The starting design was a 68-residue minibinder with three helices, modelled against a bilaterian zinc finger RNA-binding protein-like target. All structures and binding effects here were computed, and none was measured in an experiment.

Target: MDDAKVEASKPATPSQGDSKTEDSLSALAALQSDVQPVGHDYVEEVRNDEGKVIRFHCKLCECSFNDPNAKEMHLKGRRHRLQYKKKVNPELQVEVKPSIRARKIQEEKMRKQMQKEEYWRRREEEERWRMEMRYG

Starting binder: SLNTLIPLGSALFYAEIFVYDFFYELLERERRELIRRIRRELRKEGGEVTWRRFMEIFIRVAEELLSQ

The binder's first helix lay across the target, with Tyr14, Ile17 and Phe18 against target Phe65, Asp21 hydrogen-bonded to target His74, and Phe22 on target Met73, Lys76 and Gly77. The following loop reached target Arg78, Arg79 and Ser99 to Arg101. From the third helix, binder Trp51 and Met55 also met target Met73.

The first variant, Arg52Tyr in the binder's third helix, left predicted binding about the same. Neither side chain held a steady contact with the target. The pose shifted and binder Glu30 lost its salt bridge to target Lys104, at no evident cost.

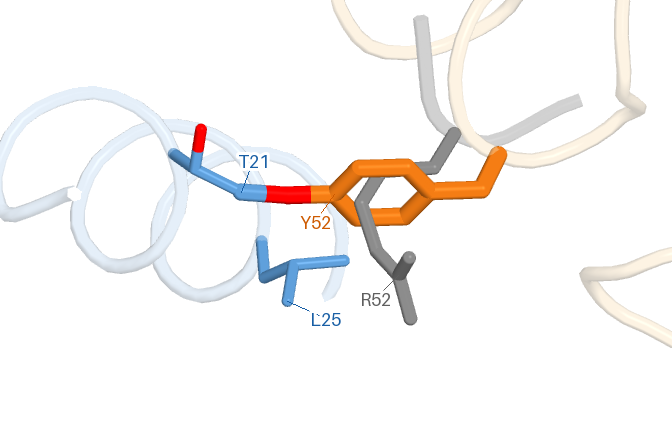
Arg52Tyr near target Thr21 and Leu25, with the old side chain in gray, the new one in orange and target residues in blue. Here and below, any dashes link polar atoms that lie close in one sampled model; only those that persist from model to model count as bonds in the text.

Phe18Thr was predicted to weaken binding. The ring had covered target Phe65, Ala70, Met73 and His74, whereas threonine reached only Met73 in a shifted pose. A small polar side chain probably could not fill this largely hydrophobic patch.

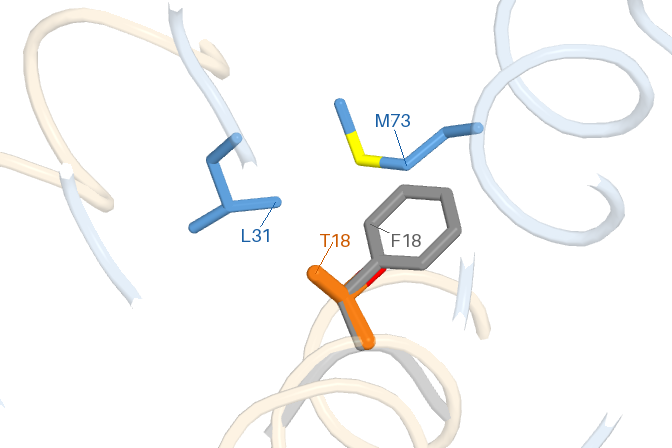
Phe18Thr with target Leu31 and Met73, the old binder overlaid on the new pose.

Tyr24Arg, in the loop after the first helix, came out behind in the prediction. Arginine kept tyrosine's contact with target Arg79 and added Leu82, but the binder moved and its Asp21 stopped packing against target His74. These changes offered no clear explanation.

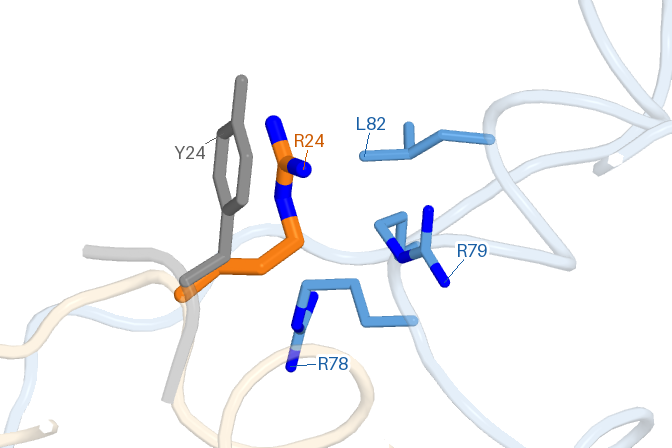
Tyr24Arg beside target Arg78, Arg79 and Leu82.

Phe22Arg was expected to hurt badly. Arginine left target Met73, Lys76 and Gly77 for Leu31, resting against it and hydrogen-bonding to its backbone. Binder Phe18 and Asp21 also lost their packing on target His74, suggesting that the ring had helped seat the whole helix.

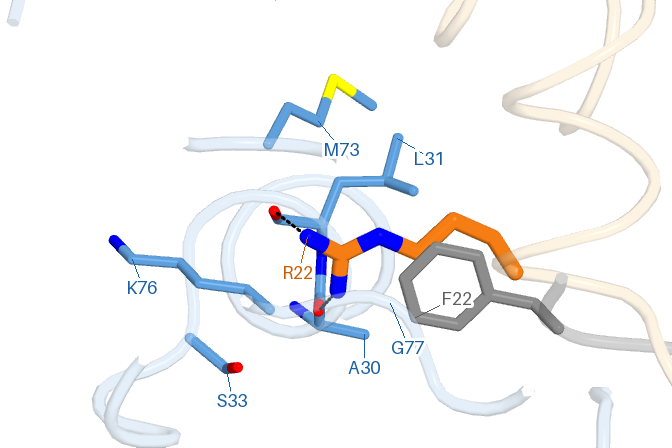
Phe22Arg with target Leu31, Met73, Lys76 and Gly77.

The variant combining Thr4Ser and Phe22Tyr was predicted to strengthen binding and became the working design. Ser4, like threonine, only grazed target Asp67 and Asn69. Tyr22 kept the old ring's contacts and added hydrogen bonds to target Gln32 and the backbone of Met73, while the pose adjusted to bring binder Phe58 onto Met73. The new hydroxyl was a plausible cause, but neither substitution was tried alone.

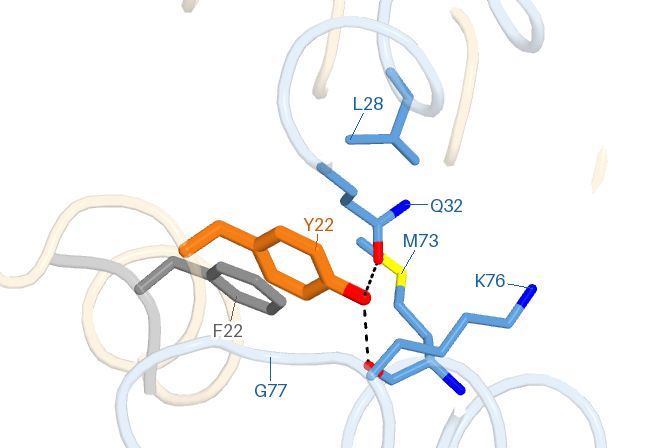
Phe22Tyr among target Gln32, Met73, Lys76 and Gly77.

Tyr22Leu gave a far poorer predicted binder than this new working design. Leucine touched only target Met73 and had no hydroxyl to hydrogen-bond with. Binder Asp21 and Tyr24 also lost their contacts with target Arg79. Hydrophobicity alone apparently could not replace the ring's reach.

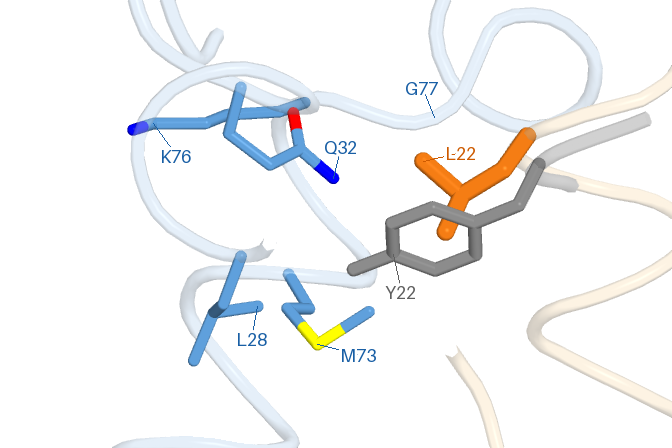
Tyr22Leu with target Gln32, Met73, Lys76 and Gly77.

Asp21Lys was predicted to impair binding severely, and the complex could no longer be modelled with confidence. Aspartate had hydrogen-bonded to target His74, while its backbone paired with those of Arg78 and Arg79. A long, positive side chain was probably a poor match for this basic stretch.

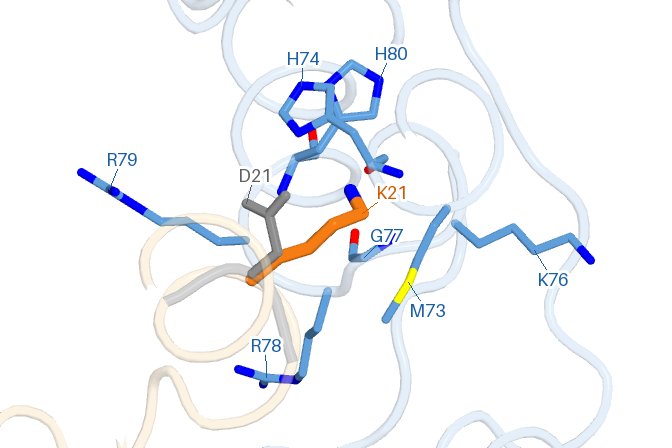
Asp21Lys overlaid on the earlier design's pose, near target His74, Arg78 and Arg79.

Ser4Glu, near the binder's N-terminus, came out behind in the prediction. Serine had made little contact, but glutamate put a negative charge close to target Asp67, so repulsion was the likely cause.

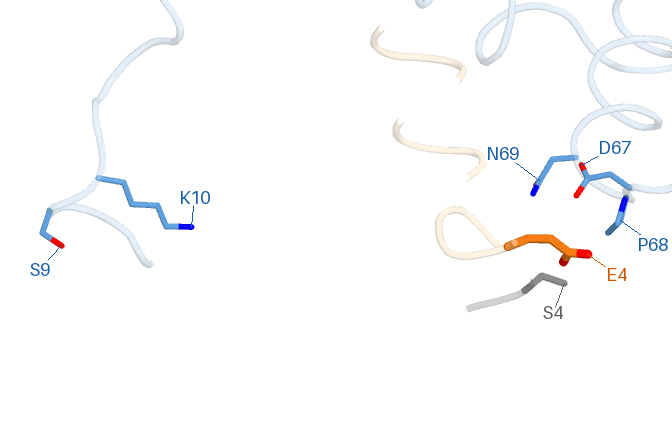
Ser4Glu beside target Asp67, Pro68 and Asn69.

Glu30Lys in the second helix made no real difference to predicted binding. Glutamate no longer had a steady target partner in the working design, and lysine found none, which probably explained why the charge reversal was tolerated.

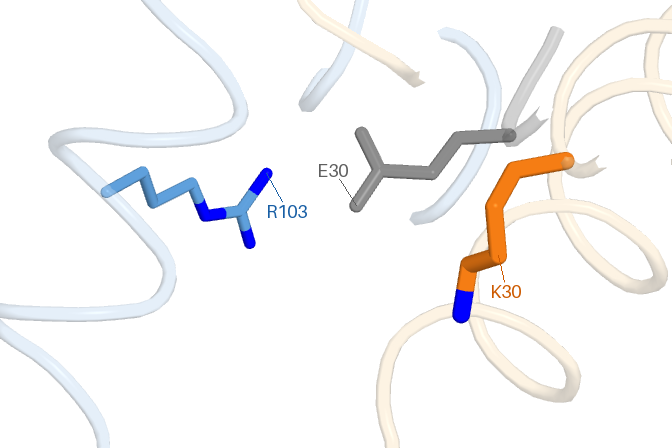
Glu30Lys near target Arg103.

Tyr24Arg, tried now on the working design, came out about level in the prediction. Arginine again kept the contact with target Arg79, though its charge sat close to both Arg78 and Arg79. The contacts did not show why it was tolerated here when it had fallen behind on the starting design.

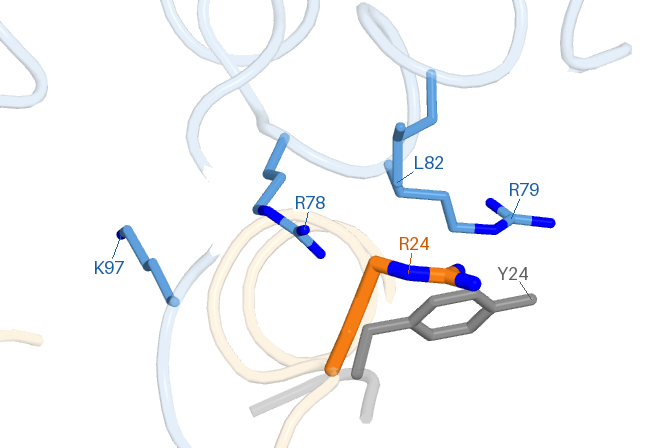
Tyr24Arg with target Arg78, Arg79, Leu82 and Lys97.

Tyr22Met was predicted to weaken binding. Like leucine, methionine kept only target Met73, giving up Gln32, Lys76 and Gly77. The loss was smaller than with leucine, perhaps because the shifted pose let binder Asp21 form a salt bridge with target Arg79.

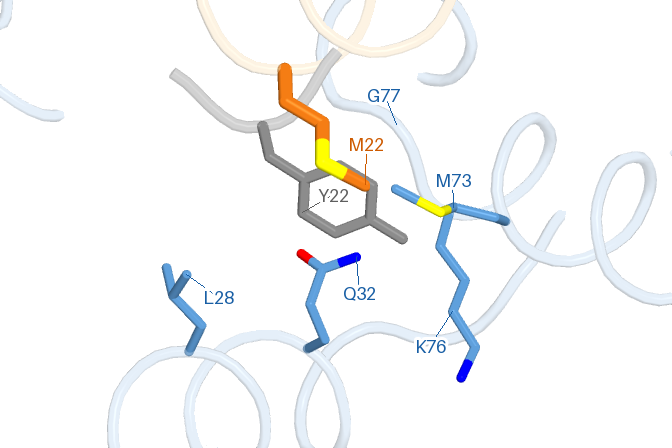
Tyr22Met with target Gln32, Met73, Lys76 and Gly77.

Together, Phe18Met and Glu30Phe came out far behind, with no reliable pose predicted. Phe18 had spanned the target patch from Phe65 to His74, while Glu30 had no steady partner. Losing the ring was the likelier cause, though the two substitutions were not separated.

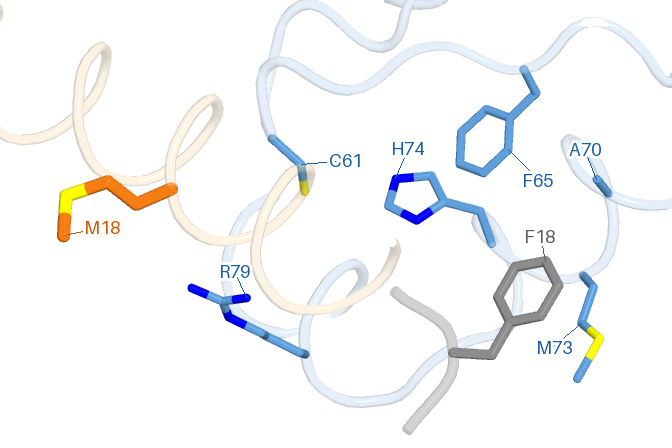
Phe18Met overlaid on the earlier design's pose, near target Phe65, Ala70, Met73 and His74.

Leu2Glu was expected neither to help nor to hurt. Leucine had rested on target Leu25, whereas glutamate merely brushed Asn69, so that hydrophobic contact seemed dispensable.

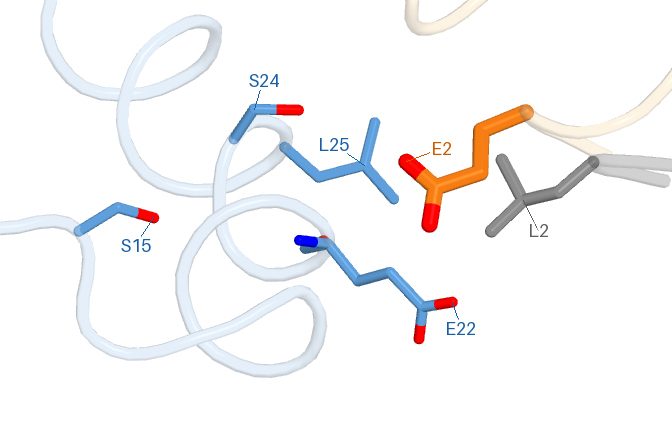
Leu2Glu near target Glu22, Ser24 and Leu25.

Pairing Leu2Trp with Glu56Gln also left predicted binding essentially unchanged. Position 2 lost target Leu25, and position 56, in the third helix, lost a marginal touch on Thr21. The shifted pose added contacts elsewhere, including binder Tyr20 on target Arg79, without a net gain.

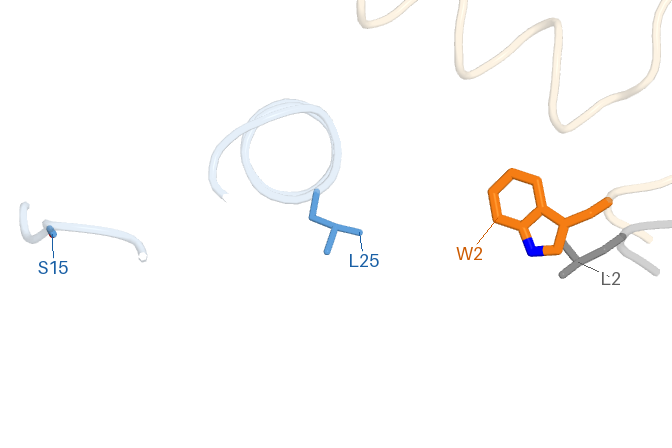
Leu2Trp near target Ser15 and Leu25.

Met55Phe was a poorer predicted binder. Both side chains lay against target Leu28 and Met73, but the pose changed: binder Phe18 lost target Phe65 and His74, and binder Ser1 lost its hydrogen bond to Asn69. The rigid ring may have pushed the binder out of place, and new contacts between binder Trp51 and target Asp67 did not compensate.

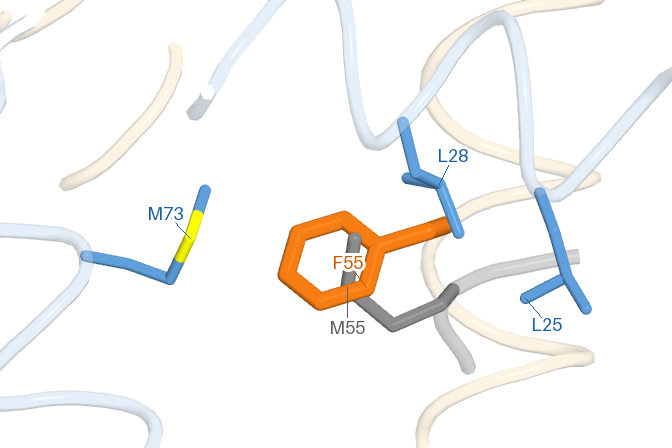
Met55Phe with target Leu25, Leu28 and Met73.

Ser10Asn with Leu27Asp had little effect on predicted binding. In the first helix, Asn10 lay against target Asn66 where serine had hydrogen-bonded to it, and loop position 27 had no steady contact before or after. Binder Tyr24 moved from target Arg79 to Arg78 and Lys97, hinting that the loop could settle in more than one way.

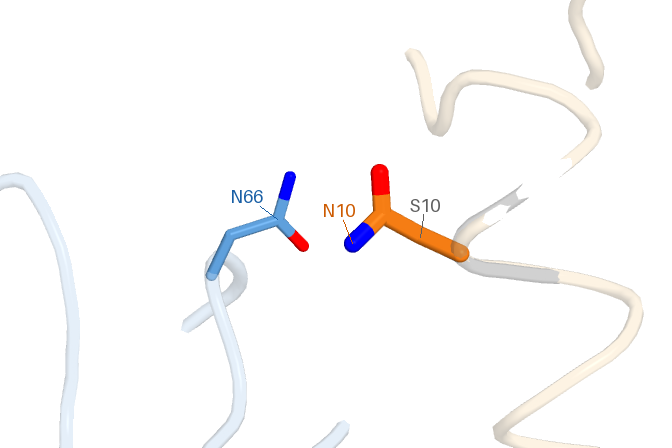
Ser10Asn beside target Asn66, the old binder overlaid on the new pose.

Trp51Phe was predicted to improve binding and was carried forward into the working design. Phenylalanine met the same target residues as tryptophan: Asn69, Ala70 and Met73. The smaller ring may have let the binder settle better, since the shifted pose brought binder Leu26 and Leu27 back onto target Ile100 and Arg101.

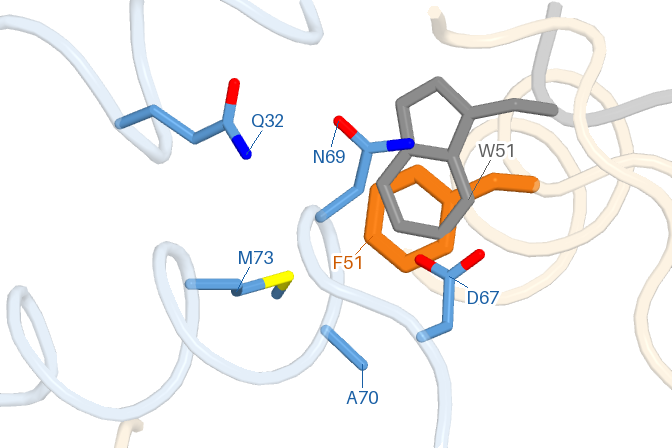
Trp51Phe with target Asn69, Ala70 and Met73.

Phe18Lys was expected to hurt greatly, and no trustworthy pose emerged. It replaced the ring lying on target Phe65, Ala70, Met73 and His74 with a flexible, charged chain. As with threonine and methionine, the patch probably lacked the broad nonpolar face it needed.

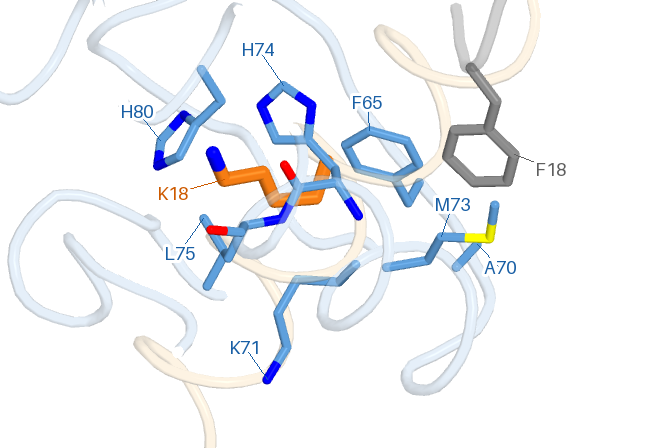
Phe18Lys overlaid on the earlier design's pose, near target Phe65, Ala70, Met73 and His74.

The best design overall carried Thr4Ser, Phe22Tyr and Trp51Phe. It was a far better predicted binder than the start, with a confidently modelled interface.

Final binder: SLNSLIPLGSALFYAEIFVYDYFYELLERERRELIRRIRRELRKEGGEVTFRRFMEIFIRVAEELLSQ

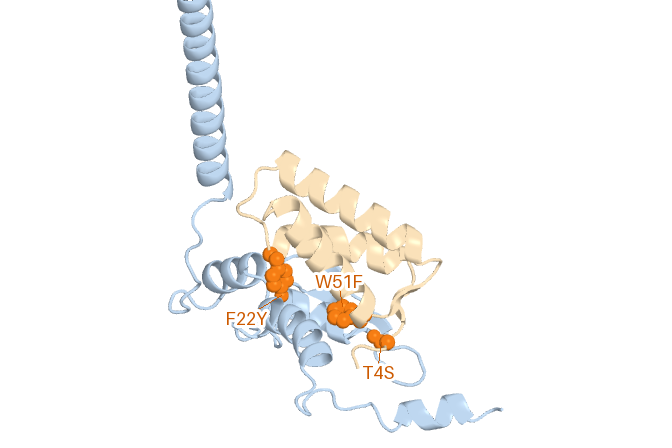
The final complex, with the target in pale blue, the binder in pale orange and the side chains that differ from the start as orange spheres.

For this target, the predictions favored aromatic rings on the surface around its Phe65, Ala70 and Met73. Binder position 18 did best as phenylalanine, with every variant that replaced it falling behind. The best design had tyrosine at 22, spanning target Met73, Lys76 and Gly77. It kept its hydrogen bond to the Met73 backbone in the final model, though not the one to Gln32. Next door, Asp21 supplied a short, acidic partner for target His74. Binder Tyr14 held target Phe65 and Asn66 at both start and finish, but was never varied.

On the third helix, the predictions preferred moderate bulk: phenylalanine over tryptophan at 51, and methionine over phenylalanine at 55. Position 4 suited a small, neutral residue, and Ser4 ended up hydrogen-bonded to target Asp67. Positions 2, 30 and 52 tolerated very different side chains. The choices predicted to hurt were non-aromatic residues at 18 or 22, lysine at 21 near target Arg78 and Arg79, a rigid ring at 55, and an acid at 4 beside target Asp67.